The target was ferrous iron transport protein A from Fusobacterium.

Target sequence: MVIPLAFAEENKILKIIEITDKCKNKKALLEKGFCSGKEIILKNSSCGNFIVDINGCQYILGFSYAKNILVE

Starting nanobody, numbered sequentially along the chain: QVQLQESGGGLVQAGGSLRLSCTYSGQIFRIEDSGWFRQAPGKERETVATILDEGGRIQYADAVKGRFTISRDNAKDTVYLEMNSLKPEDTAVYYCASAIRLRNGGYSLNWGQGTQVTVSS

Predicted starting complex, target first:
């Protein structure tokens, strides 16, 4: 069952299933390691900002990225 | 910006039906993604159903396939969960969530406060 990262619970280990074609800057995410099969943790979300952890690196994602990264 | 009204929960006998609703109002351009989630006492929250990509992608948890239907009425800005053939195992607090595009071009993430569904044997 896949959901947008924006709907995910905090501090759970999730797996990236896909980044949708509606994601405007999909290539930039792929270059940072946001690809299918990778583990991601939503550390915090506030006011449309989503702090995530991938491979021990933290990133701040806007809402449009967080809704277009599908996880399980 | 966006207000949310939940309805449709309650107590029902096994085999019965309920329809949950989440109605949004305010500065809405469109509802893009929605989901229904549930949490039983002592259990982790689980995803029940999603309707993504403005309605083009619908998914259900295995436990509810064939019994539950998620839908959206764009004219009423309302997301529904039709629940049929209810079982005691479906007892939980049900939450809706929607990603809503606002008229000003931004997005709002809107979670319901929860609706109790209790299925007696």
């Amino acid at each position: 069952m896949v959901i947008p990262l924006a709907f995910a619970e905090e501090n759970k280990i999730l797996k990236i299933i896909e980044i949708t074609d509606k994601c405007k800057n999909k290539k930039a995410l792929l270059e940072k390691g946001f690809c299918s099969g990778k583990e991601i943790i939503l550390k915090n979300s506030s006011c449309g900002n989503f702090i995530v952890d991938i491979n021990g690196c933290q990133y701040i994602l806007g809402f449009s990225y967080a809704k277009n990264i599908l996880v399980e | 910006q966006v207000q949310l009204q939940e309805s449709g929960g309650g107590l029902v006998q096994a085999g019965g039906s309920l329809r949950l609703s989440c109605t949004y109002s305010g500065q809405i351009f469109r509802i893009e993604d929605s989901g229904w989630f549930r949490q039983a006492p002592g259990k982790e929250r689980e995803t029940v159903a999603t309707i993504l990509d403005e309605g083009g992608r619908i998914q259900y948890a295995d436990a509810v396939k064939g019994r539950f239907t998620i839908s959206r009425d764009n004219a009423k800005d309302t997301v529904y969960l039709e629940m049929n053939s209810l079982k005691p195992e479906d007892t939980a607090v049900y939450y809706c969530a929607s990603a809503i595009r606002l008229r000003n071009g931004g997005y709002s993430l809107n979670w319901g406060q929860g609706t109790q569904v209790t299925v007696s044997s």

All structures and binding outcomes here were predicted computationally, and none was measured in an experiment.

## Mutant 1

Leu52Gln in CDR2 with Tyr107Asp in CDR3 was strongly disfavored by the calculation. Leu52 had rested against target Pro4, which the glutamine only grazed. Asp107 still touched target Phe63 and replaced packing on target Lys67 with a salt bridge, but binder Asp33 lost its own bridge to that lysine. The pair probably gave up nonpolar contact for little electrostatic gain.

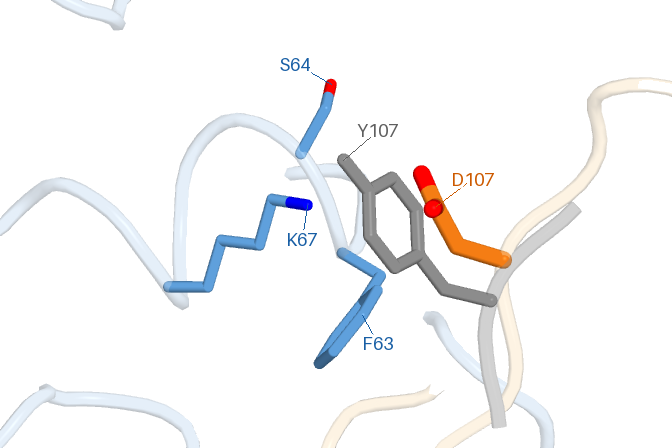
Tyr107Asp beside target Phe63, Ser64 and Lys67, with the old side chain gray, the new one orange and target residues blue. In every panel, a dashed line is a polar contact in that particular model; some don't hold up in repeat predictions, and the text doesn't count them.

## Mutant 2

The calculation strongly disfavored Leu52Trp and Gln59Phe, both in CDR2. Gln59 had lain against target Met1 and hydrogen-bonded to the backbone of target Val2, a bond that a phenylalanine side chain cannot make. The mutant could not be placed reliably on the target, so crowding by the two rings was only a possible explanation.

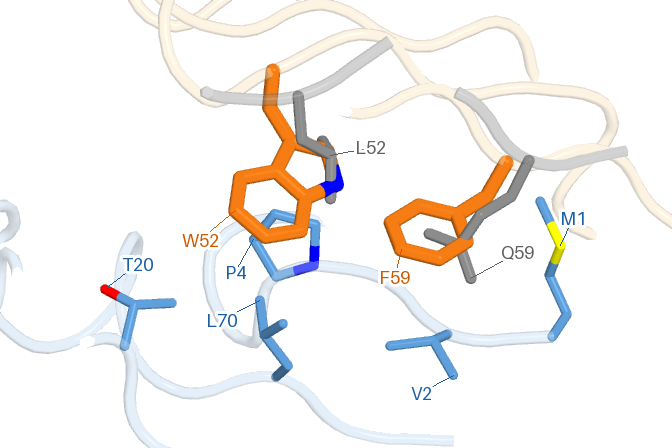
Leu52Trp and Gln59Phe with target Met1, Val2, Pro4, Thr20 and Leu70.

## Mutant 3

Asp33Phe and Ser34Gly in CDR1, Asp53Thr in CDR2 and Ser98His in CDR3 were together heavily disfavored. No dependable binding mode emerged. Of the four original residues, only Asp33 had made substantial contacts, touching target Phe7 and pairing with target Lys67. Removing its charge may have contributed.

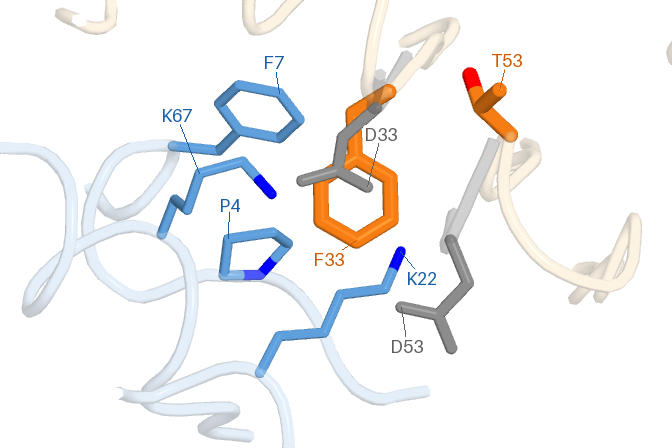
Asp33Phe and Asp53Thr, laid onto the earlier design's pose, with target Pro4, Phe7, Lys22 and Lys67.

## Mutant 4

Combining Ser34Lys, Asp53Glu, Ala99Val and Leu109Val was also disfavored by a wide margin. In CDR3, Val109 kept the contacts with target Phe7 and Phe63, while Val99 stayed on Phe7 but exchanged Phe63 for target Lys67. Lys34 and Glu53 offered the target little. Short, branched valines may have fitted the two aromatic rings poorly, although the contacts hardly explained so large a drop.

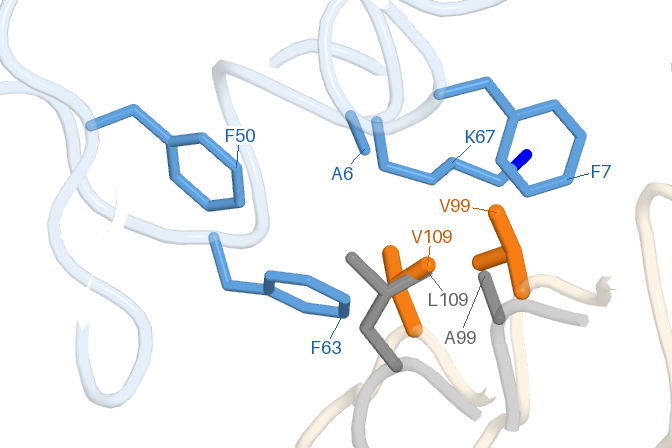
Leu109Val and Ala99Val with target Ala6, Phe7, Phe50, Phe63 and Lys67.

## Mutant 5

The CDR2 pair Asp53Tyr and Arg57Glu was strongly disfavored. Arg57 had formed a salt bridge with target Glu18, and neither new residue held a lasting contact. Reversing the charge near a target carboxylate was the likeliest cost.

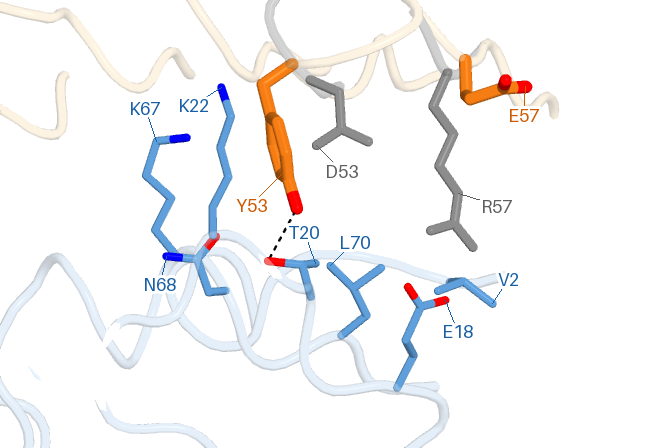
Arg57Glu and Asp53Tyr with target residues including Glu18, Thr20 and Lys22.

## Mutant 6

Gly35Leu in CDR1 with Tyr107Trp in CDR3 was favored by the calculation. Gly35 had scarcely reached target Phe7, whereas leucine packed against both Phe7 and target Ile3, plausibly filling empty space. Trp107 covered target Phe63 and Lys67 as tyrosine had, with a broader ring. Although binder Phe37 and Thr50 each lost a contact, this mutant replaced the starting design as the current lead.

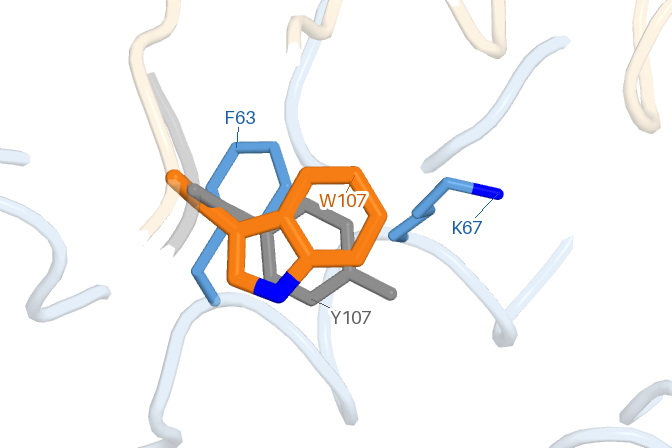
Tyr107Trp with target Phe63 and Lys67.

## Mutant 7

Glu32Ile, Asp33Leu, Leu35Val and Arg57Ile were sharply disfavored relative to the current lead. Both CDR1 salt bridges to target Lys67 disappeared, as did the one from position 57 to target Glu18. Leu33 packed against target Pro4, Phe7 and Lys67, but the shorter Val35 no longer reached target Ile3. New contacts elsewhere, including a bridge from binder Asp53 to target Lys22, apparently could not compensate.

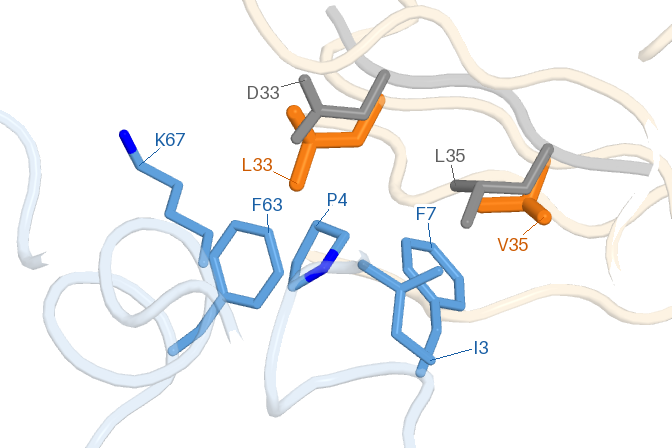
Asp33Leu and Leu35Val with target Ile3, Pro4, Phe7, Phe63 and Lys67.

## Mutant 8

The calculation weighed heavily against Leu35Trp with the CDR3 substitution Ala97His, and it found no trustworthy arrangement of the complex. Both original side chains had touched target Phe7. Enlarging them together may have left that ring too little room.

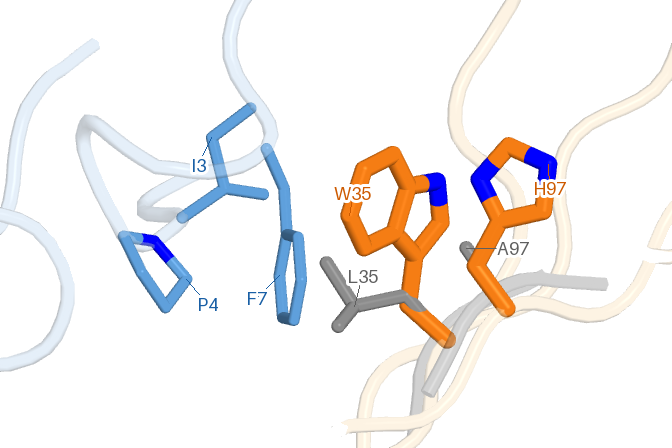
Leu35Trp and Ala97His with target Ile3, Pro4 and Phe7.

## Mutant 9

Phe29Leu, Asp33Gln, Ala99Leu and Ile100Leu were favored as a set. Gln33 gave up the salt bridge to target Lys67 but hydrogen-bonded to its backbone, while packing against that residue and target Pro4 and Phe7. Leu99 met target Phe7, Phe63 and Lys67, as alanine had in the current lead, with more nonpolar surface. Positions 29 and 100 made no consistent target contact before or after, so the gain probably came from 33, 99 or both. All four substitutions were carried forward.

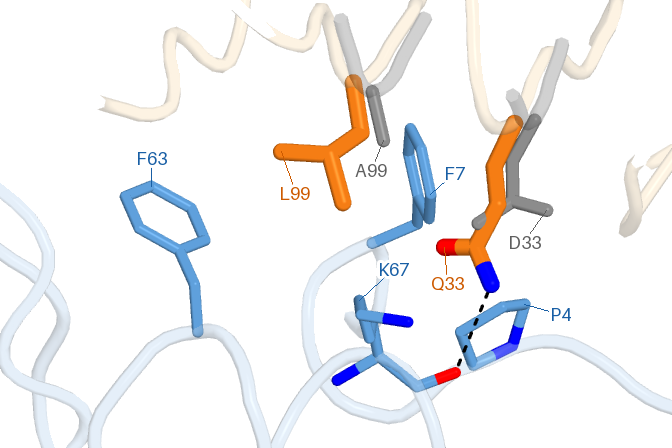
Ala99Leu and Asp33Gln with target Pro4, Phe7, Phe63 and Lys67.

## Mutant 10

Gln33Ile with Leu99Phe was strongly disfavored. Ile33 retained only target Phe7, losing Pro4 and Lys67 along with the backbone hydrogen bond. Phe99, though larger than leucine, touched only target Phe63. The rigid ring seemed less able than an aliphatic chain to settle among several neighbors.

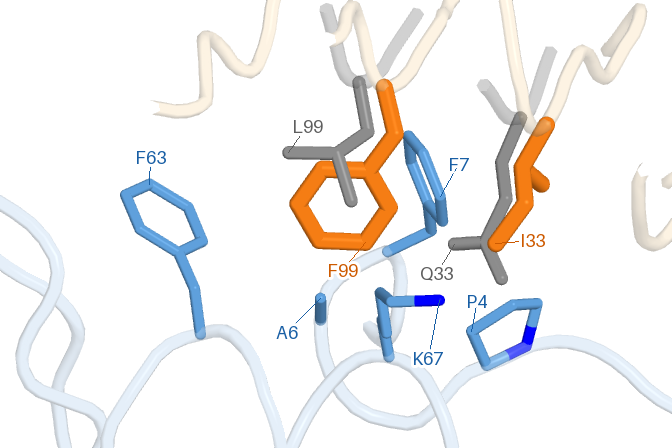
Gln33Ile and Leu99Phe with target Pro4, Ala6, Phe7, Phe63 and Lys67.

## Mutant 11

Gln33Arg, joined by Thr50His, Leu52Met and Glu54Asp in CDR2, was disfavored by a large margin. The modelled complex was too uncertain for its contacts to be read. Arginine would have brought positive charge close to target Lys67, and histidine would have added bulk beside the target's first residues, but neither effect was isolated.

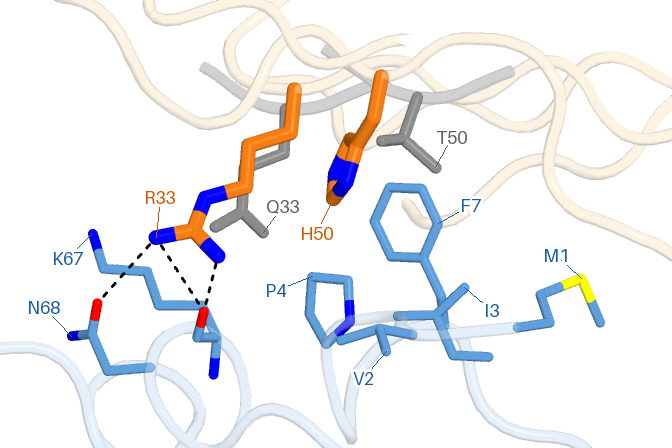
Gln33Arg and Thr50His with target residues including Met1, Ile3, Phe7 and Lys67.

## Mutant 12

The calculation favored Thr50Val with Leu99Met. Thr50 had only brushed the target's N-terminus, and valine, with a methyl in place of the hydroxyl, packed against target Met1. The flexible Met99 kept leucine's partners, target Phe7, Phe63 and Lys67. Binder Leu52 also gained contact with target Val2 and Ile3, and binder Glu54 formed a salt bridge with target Lys22, suggesting that CDR2 sat more snugly. This mutant became the current lead.

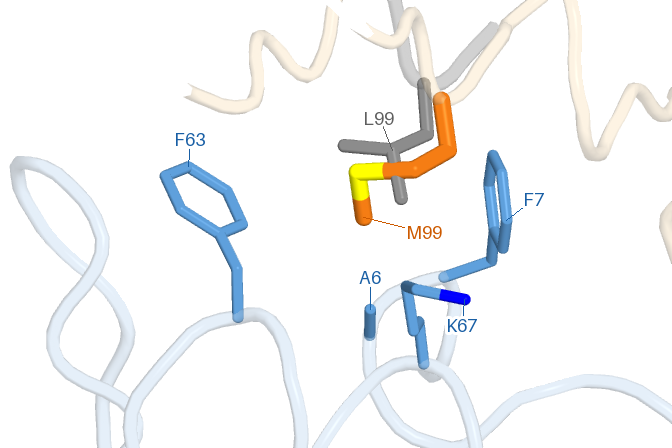
Leu99Met with target Ala6, Phe7, Phe63 and Lys67.

## Mutant 13

Leu52Asp and Glu54Ser were disfavored. Aspartate gave up leucine's packing on target Val2, Ile3 and Pro4, and serine could not sustain the salt bridge to target Lys22. Both made only glancing contacts, so CDR2 lost a hydrophobic and a charged attachment at once.

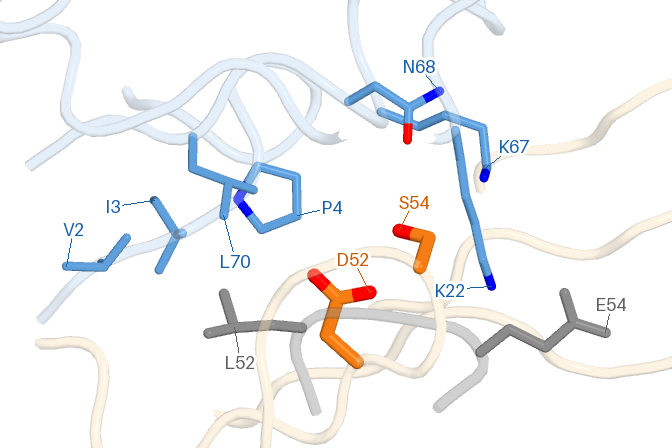
Leu52Asp and Glu54Ser with target residues including Val2, Ile3, Pro4 and Lys22.

## Mutant 14

Restoring two starting residues through Gln33Asp and Val50Thr was disfavored by the calculation. Asp33 regained its salt bridge to target Lys67 but lost the backbone hydrogen bond and the contact with target Pro4. Thr50 still touched target Met1, yet binder Leu52 lost target Val2 and Ile3, and binder Glu54 lost its bridge to target Lys22. The recovered ion pair apparently did not repay these losses.

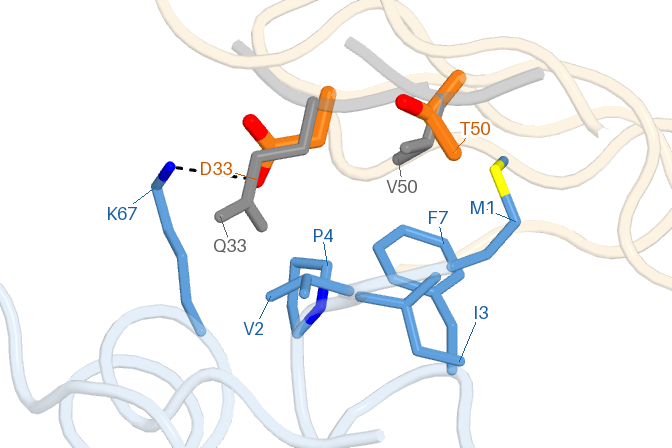
Gln33Asp and Val50Thr with target Met1, Val2, Ile3, Pro4, Phe7 and Lys67.

## Mutant 15

Val50Ile with Ser98Leu was disfavored. Ile50 reached target Ile3 and Pro4 as well as Met1, while Leu98, like serine, only skimmed target Phe7. Again binder Leu52 lost target Val2 and Ile3, and the bridge from binder Glu54 to target Lys22 broke. The extra carbon at position 50 may have gained contacts at its neighbors' expense.

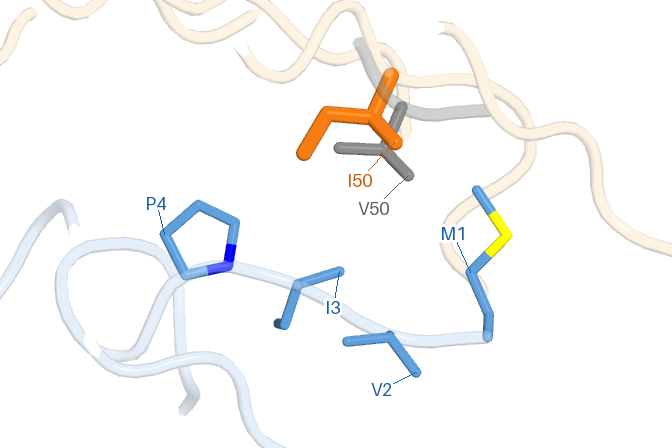
Val50Ile with target Met1, Val2, Ile3 and Pro4.

## Mutant 16

The calculation disfavored Gln33Glu, Leu52Pro, Gln59Arg and Leu109Gln together. Glu33 formed a salt bridge with target Lys67 but lost its backbone bond and left target Pro4 and Phe7. Pro52 made no stable contact. Arg59 took over target Glu18 from binder Arg57, giving up the hydrogen bond to target Val2. Gln109 bonded to the backbone of target Ala6 but lost target Phe50. Overall, new polar contacts seemed a poor exchange for the packing they replaced.

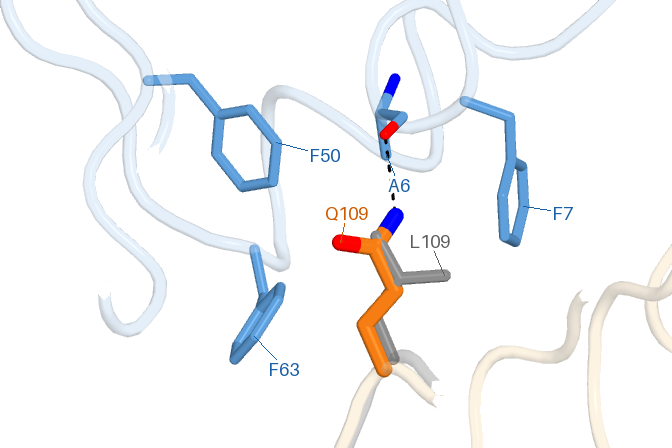
Leu109Gln with target Ala6, Phe7, Phe50 and Phe63.

## The design and its target

Mutant 12 was the best design overall, strongly favored over the start and with a confidently predicted interface. It carried Phe29Leu, Asp33Gln, Gly35Leu, Thr50Val, Ala99Met, Ile100Leu and Tyr107Trp.

Final sequence: QVQLQESGGGLVQAGGSLRLSCTYSGQILRIEQSLWFRQAPGKERETVAVILDEGGRIQYADAVKGRFTISRDNAKDTVYLEMNSLKPEDTAVYYCASMLRLRNGGWSLNWGQGTQVTVSS

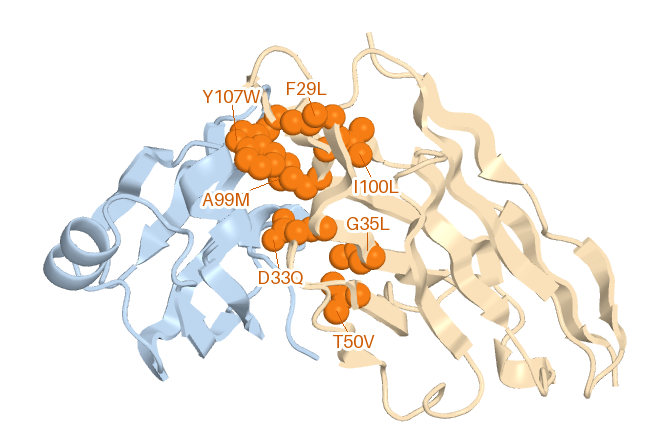
The whole final complex, with the target pale blue, the binder pale orange and side chains that differ from the start as orange spheres.

Because substitutions always came in groups, preferences at single positions remained inferences. The predictions favored a hydrophobic cradle for target Phe7 and Phe63, built from binder Leu35, a small Ala97, a flexible Met99, Trp107, Leu109 and framework Trp111. Along the target's N-terminus, they favored the moderately sized aliphatic residues Val50 and Leu52.

Around that core, the favored design offered hydrogen bonds to the target backbone from Gln33, Gln59 and framework Arg45. It also matched charges, with binder Glu32, Glu44 and Glu54 facing target Lys67, Lys12 and Lys22, respectively, and binder Arg57 facing target Glu18. The predictions argued against mutants that put aromatic bulk at binder positions 33, 35, 50, 52, 97 or 99, replaced Leu52 or Leu109 with polar residues, removed the positive charge at 57, or traded broad packing for a new salt bridge.